The binder covers a largely helical surface of a STAS/SEC14 domain-containing protein from Neisseriales, where aromatic and aliphatic side chains lie alongside a few charged ones.

The target's sequence is: MISIREQDYGLDVALFNEFTLEDFKELEVALMKRIAEHGKPDIFLDLSELKDFTIDMAVEELRFVRAHDKELGRVAIVVEDVWIKLAAHIAGLMSHTKVQYFDTAEAAQAWLAGPVAA

The starting design is a three-helix minibinder of 67 residues: NDPGVTEAEAEAMADSFVRTLQRILAMPDSDEEELDRLARELVEMFVRFHDDSSRARRALLRKMGFI

All structures and outcomes here come from comparing computer predictions, and none is measured. Each trial mutates the incumbent, the best binder so far.

## Trial 1: Leu25 and Phe46

What happens on changing leucine 25 to methionine and phenylalanine 46 to leucine? Predicted affinity falls sharply. Met25 still touches the target's Leu93. In helix 2, Phe46 lies against the target's Phe53, Trp83, Leu86, Ala87 and Ile90, whereas leucine misses Leu86 and Ile90. That lost packing is the likelier cause, though the mutations are not separated.

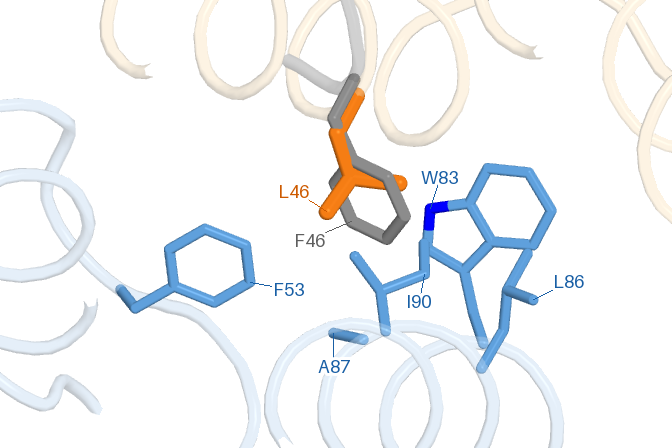
Phenylalanine 46 (old, gray) to leucine (new, orange), among target Phe53, Trp83, Leu86, Ala87 and Ile90 (blue). Dashes in these pictures mark polar contacts in a single prediction; the text follows the consensus of the predictions, so the two can differ.

## Trial 2: Leu60 and Phe66

How does the binder take leucine 60 to tryptophan with phenylalanine 66 to tyrosine? Computed binding goes far down. The original side chains together cover the target's Trp83, Lys85, Leu86 and His89. The mutant cannot be placed reliably, so crowding by the larger replacements is only a guess.

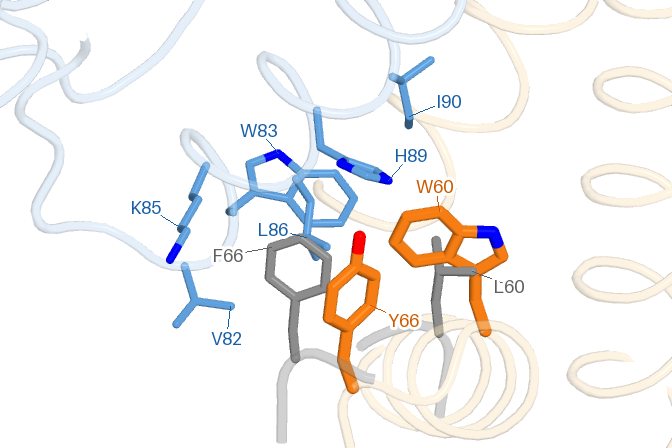
Leucine 60 to tryptophan and phenylalanine 66 to tyrosine, with target Trp83, Lys85, Leu86 and His89.

## Trial 3: Phe49

What about phenylalanine 49 to methionine? Predicted affinity rises, and this design becomes the incumbent. Either side chain reaches from helix 2 to the target's Trp83. Flexible methionine may fit the ring more comfortably, but the contacts do not explain the gain.

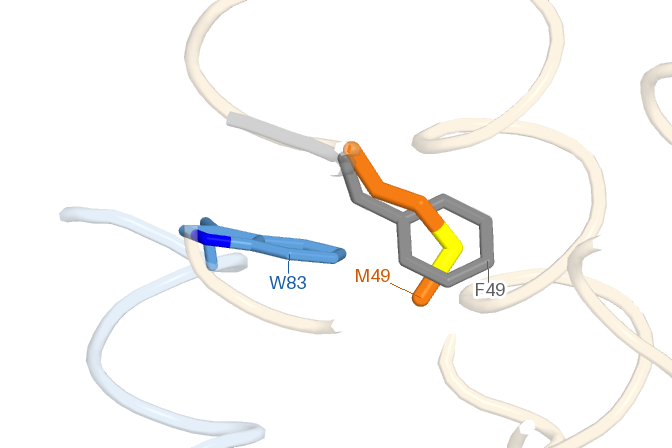
Phenylalanine 49 to methionine, beside target Trp83.

## Trial 4: Leu61

Where does leucine 61 to asparagine lead? To a steep fall in predicted affinity. Leu61, in helix 3, rests on the target's Val82, Trp83 and Leu86, while asparagine only grazes the last two. The binder's Leu21 and Phe66 also lose target Ile90 and Val82, respectively. A polar amide seems a poor cover for this greasy patch.

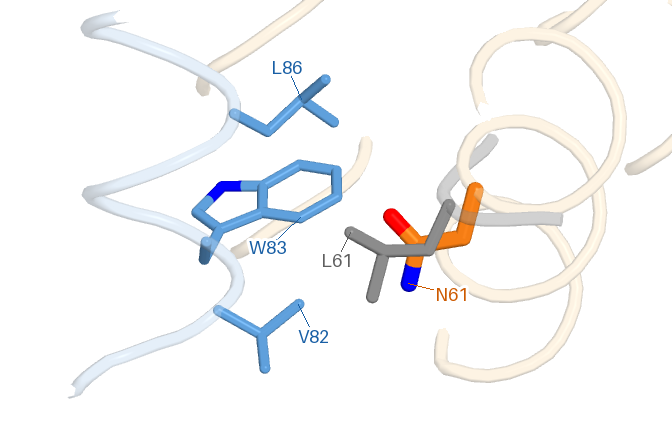
Leucine 61 to asparagine, with target Val82, Trp83 and Leu86.

## Trial 5: Leu25

Does leucine 25 to arginine make a difference? Computed binding holds about level, and the incumbent stays. This helix 1 position keeps its packing against the target's Leu93 and adds a hydrogen bond to that residue's backbone, while binder Leu21 loses target Ile90. The new bond may merely repay the cost of taking water from arginine.

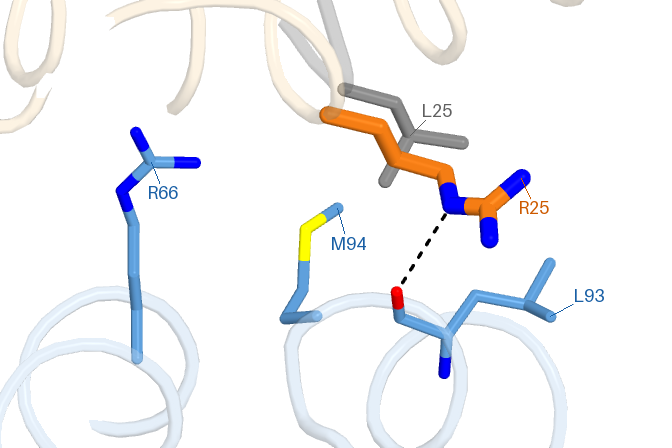
Leucine 25 to arginine, with target Arg66, Leu93 and Met94.

## Trial 6: Phe66

What comes of phenylalanine 66 to tryptophan? Predicted affinity falls. From the binder's terminal loop, both rings meet the target's Val82, Lys85, Leu86 and His89. The extra bulk finds no new partner, and the contacts leave the decline unexplained.

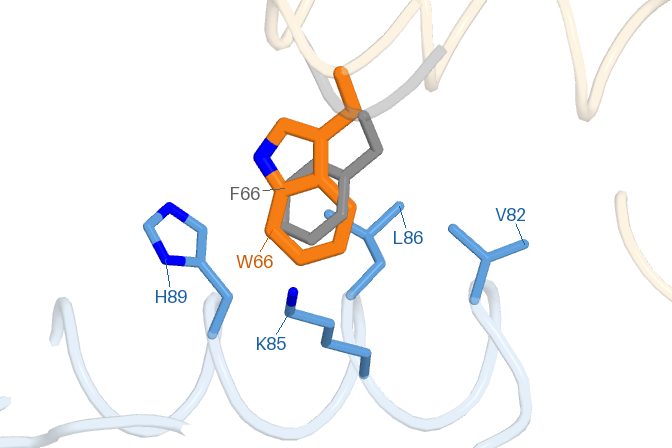
Phenylalanine 66 to tryptophan, with target Val82, Lys85, Leu86 and His89.

## Trial 7: Ala39 and Arg40

How do alanine 39 to arginine and arginine 40 to tryptophan fare together? Computed binding goes down, and the binder shifts position. Arg39 reaches the target's Met94 and the backbone of its Leu93, but sits near its positively charged Arg66. Position 40 trades a salt bridge to target Asp56 and contact with Val59 for Leu62, Arg66 and Met94.

The binder's Val43 and His50 gain contacts, while its Leu21, Ile24 and Leu25 lose packing. Charge repulsion and the disturbance to helix 1 may both contribute.

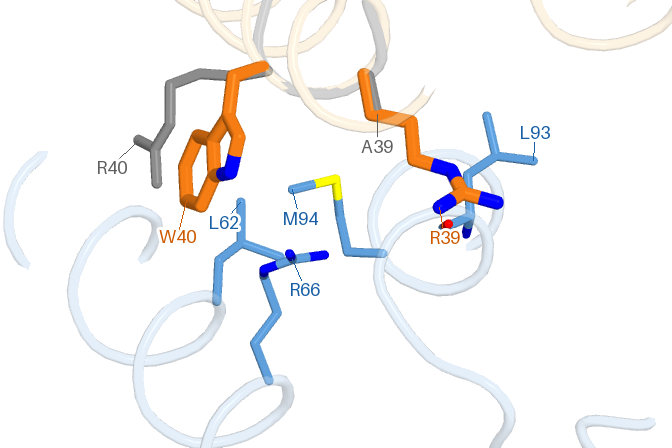
Alanine 39 to arginine and arginine 40 to tryptophan, with the old binder overlaid on the new pose near target Leu62, Arg66, Leu93 and Met94.

## Trial 8: Phe46

What does phenylalanine 46 to aspartate do? Predicted affinity falls a long way. The aromatic ring that spans the target's Phe53, Trp83, Leu86, Ala87 and Ile90 is gone, and no dependable bound arrangement emerges. Burying a short, charged side chain there is probably costly.

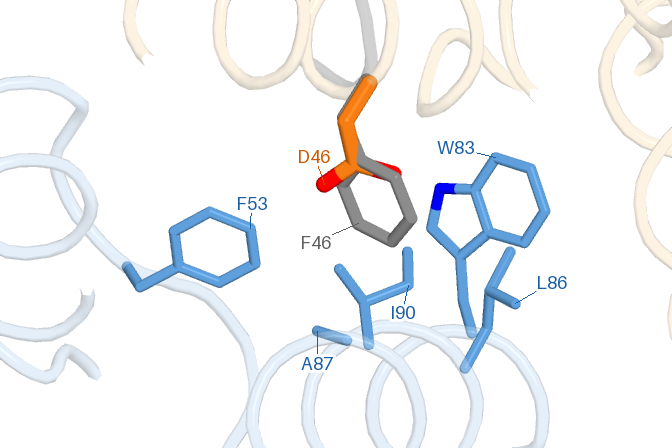
Phenylalanine 46 to aspartate, with target Phe53, Trp83, Leu86, Ala87 and Ile90.

## Trial 9: Ala39

And alanine 39 to leucine? Computed binding goes up, so Leu39 joins Met49 in the incumbent. Alanine hardly reaches the target's Val59 and Leu62, whereas leucine settles against its Leu62 and Arg63. Filling this space without adding charge appears to pay, even though binder Leu21 loses target Ile90.

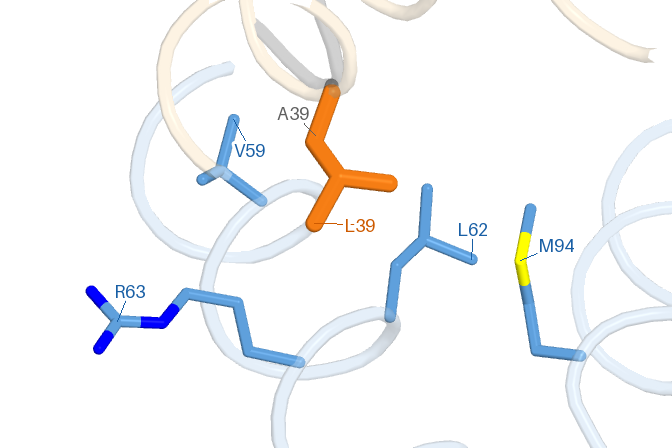
Alanine 39 to leucine, with target Val59, Leu62, Arg63 and Met94.

## Trial 10: Phe46

How does phenylalanine 46 to glutamate turn out? Predicted affinity falls. Glutamate only skims the hydrophobic cluster that the ring occupies, and binder Met49 loses target Trp83. Its extra length may make it less disruptive than aspartate, but it still brings charge to a nonpolar site.

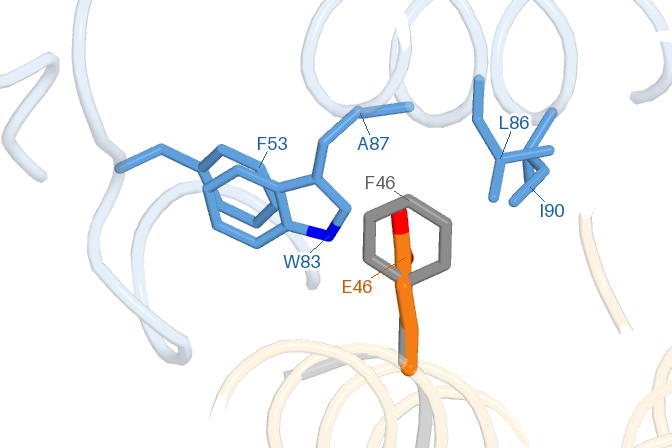
Phenylalanine 46 to glutamate, with target Phe53, Trp83, Leu86, Ala87 and Ile90.

## Trial 11: Asp51

What follows from a charge reversal, aspartate 51 to arginine? Computed binding scarcely moves, and Asp51 stays. Neither side chain makes a lasting contact with the target, which probably explains the indifference.

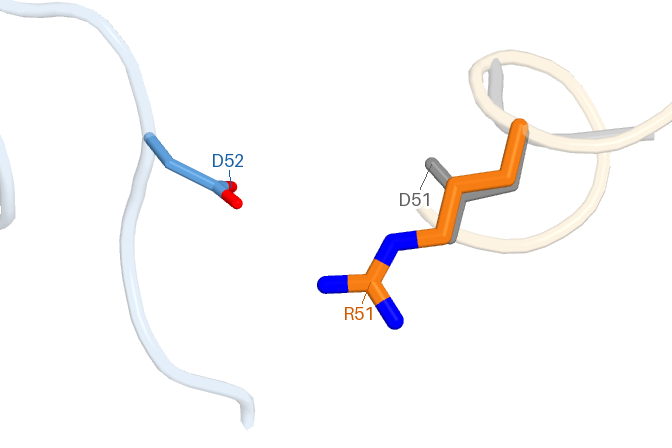
Aspartate 51 to arginine, with target Asp52.

## Trial 12: Leu25

With Leu39 in place, what does leucine 25 to arginine bring? Predicted affinity is again about unchanged, so leucine remains. Leu25 now touches both Leu93 and Met94 of the target. Arginine gives up Met94 and adds a hydrogen bond to the Leu93 backbone, apparently an even exchange.

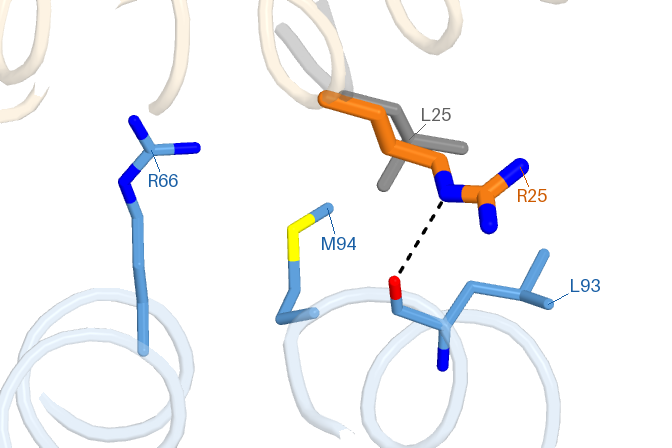
Leucine 25 to arginine, beside target Arg66, Leu93 and Met94.

## Trial 13: His50

What is the effect of histidine 50 to lysine? Computed binding stays much the same, and the mutation is not kept. Lysine preserves the contact with the target's Trp83, presumably through its long carbon chain. Its added hydrogen bond to the backbone of target Lys51 brings no evident benefit.

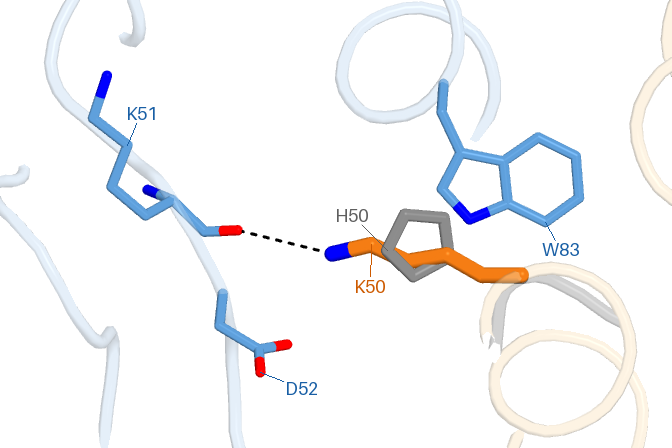
Histidine 50 to lysine, with target Lys51, Asp52 and Trp83.

## Trial 14: Arg40 and His50

What if arginine 40 to tryptophan accompanies histidine 50 to lysine? Predicted affinity holds roughly steady, leaving the incumbent in place. Trp40 replaces the salt bridge to target Asp56 with packing across Ile55, Asp56 and Val59. Lys50 repeats its previous contacts and adds a salt bridge to target Asp52. Since tryptophan is tolerated here, Arg39 looks the likelier culprit in trial 7.

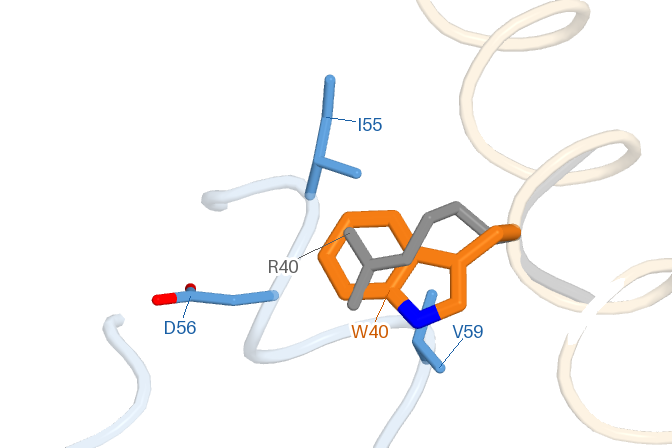
Arginine 40 to tryptophan, with target Ile55, Asp56 and Val59.

## Trial 15: Val43 and His50

How does the interface respond to valine 43 to phenylalanine plus histidine 50 to tyrosine? Computed binding goes down. Phe43 keeps the target's Ile55 and Ala58, drops Val59 and gains Phe53 and Leu62, while Tyr50 stays on target Trp83. The binder's Leu39 and Val47 gain packing, and its Glu32 replaces Asp36 in the salt bridge to target Arg63. The added bulk may reseat helix 2 unfavorably, but neither mutation can be blamed alone.

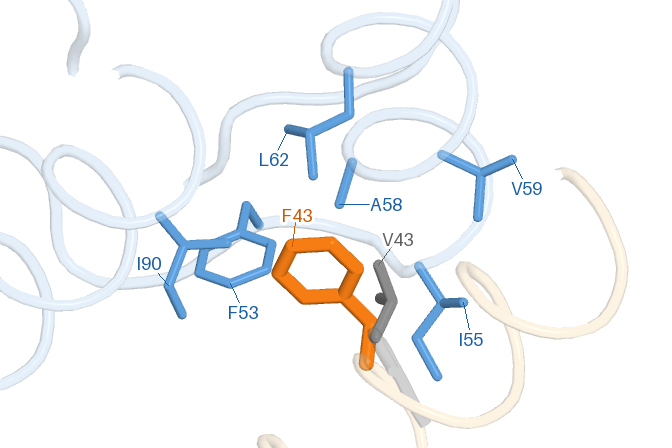
Valine 43 to phenylalanine, with target Phe53, Ile55, Ala58, Val59 and Leu62.

## Trial 16: His50

What of histidine 50 to valine? Predicted affinity falls heavily. Valine still touches the target's Trp83, but binder Met49 and Leu60 lose that ring, and binder Leu61 loses target Val82. A short, branched residue, also less suited to a helix, seems to unsettle neighboring contacts that histidine and lysine preserve.

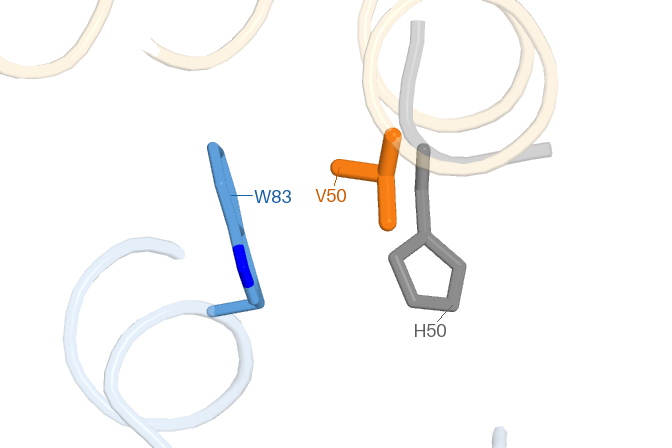
Histidine 50 to valine, beside target Trp83.

## Trial 17: Arg40

Does arginine 40 to lysine matter? Computed binding is essentially unchanged, and arginine is retained. Lysine loses the salt bridge to the target's Asp56 and only brushes its Val59. As in trial 14, this bridge looks dispensable.

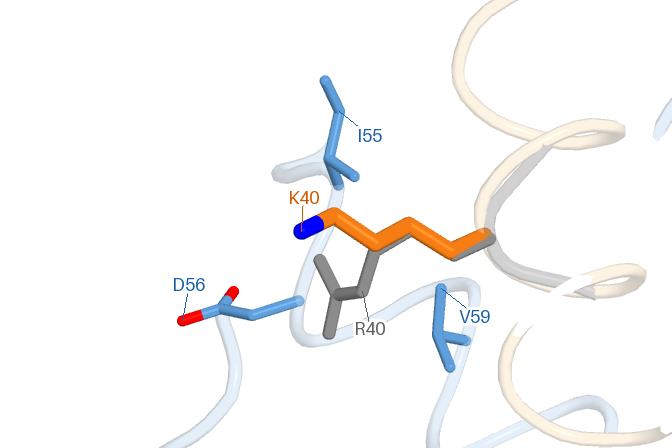
Arginine 40 to lysine, with target Ile55, Asp56 and Val59.

## Trial 18: Leu42

What results from leucine 42 to tyrosine? There is a large fall in predicted affinity. Leu42, in helix 2, lightly touches the target's Leu62, Ile90 and Met94, while tyrosine presses against Leu62 and Ile90. Binder Leu21 regains Ile90 as binder Phe46 loses it. The larger, hydroxyl-bearing ring may crowd this nonpolar space, though the contacts alone do not account for so large a drop.

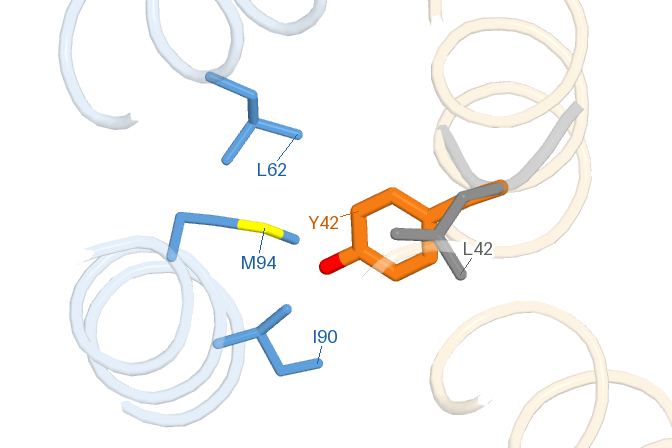
Leucine 42 to tyrosine, with target Leu62, Ile90 and Met94.

## Trial 19: Pro3 and Met64

What do proline 3 to alanine and methionine 64 to phenylalanine produce? Computed binding goes up, and both enter the incumbent. Position 3, in a loop, has no consistent target contact either way. In helix 3, Met64 touches the target's Leu86, and phenylalanine extends this to His89 and Ile90. Binder Leu21 picks up Ile90 while binder Phe46 loses it, and binder Met49 leaves target Trp83. The ring's wider coverage is the plausible source of the gain, although it is not tested alone.

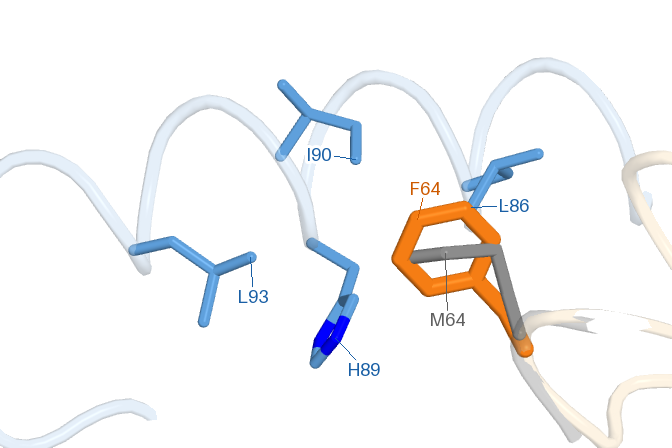
Methionine 64 to phenylalanine, with target Leu86, His89, Ile90 and Leu93.

## The resulting design

The best design carries Ala3, Leu39, Met49 and Phe64. Its predicted affinity is far above that of the start, and its interface is modelled with confidence.

Its sequence is: NDAGVTEAEAEAMADSFVRTLQRILAMPDSDEEELDRLLRELVEMFVRMHDDSSRARRALLRKFGFI

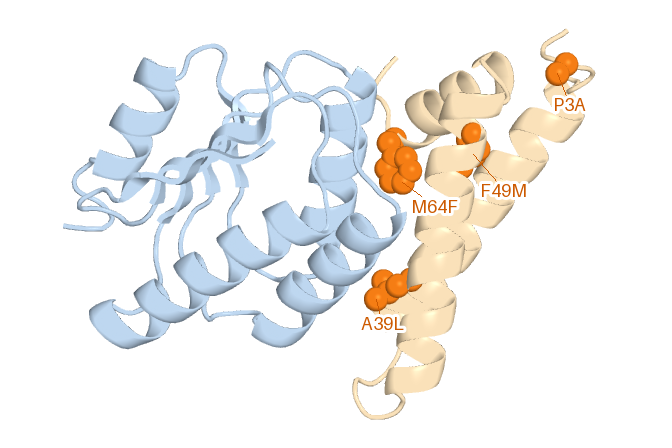
The final complex, with the target pale blue, the binder pale orange and the side chains that differ from the start as orange spheres.

So what does this target want from a binder? The predictions favor well-fitted hydrophobic side chains over its Trp83, Leu86 and their neighbors: phenylalanine at binder positions 46 and 66, leucine at 61, and probably leucine at 60 and phenylalanine at 64. Along the target helix bearing Val59 and Leu62, they favor leucine at binder positions 39 and 42 and, less certainly, valine at 43. Methionine is preferred to phenylalanine at 49, and position 50 accepts histidine or lysine.

Binder positions 25, 40 and 51 look tolerant, and gaining a hydrogen bond or losing a salt bridge among them does little to computed binding. The predictions argue against charge at 46, a small polar residue at 61, valine at 50, bulkier rings at 42 or 66, and probably a positive charge at 39 near the target's Arg66.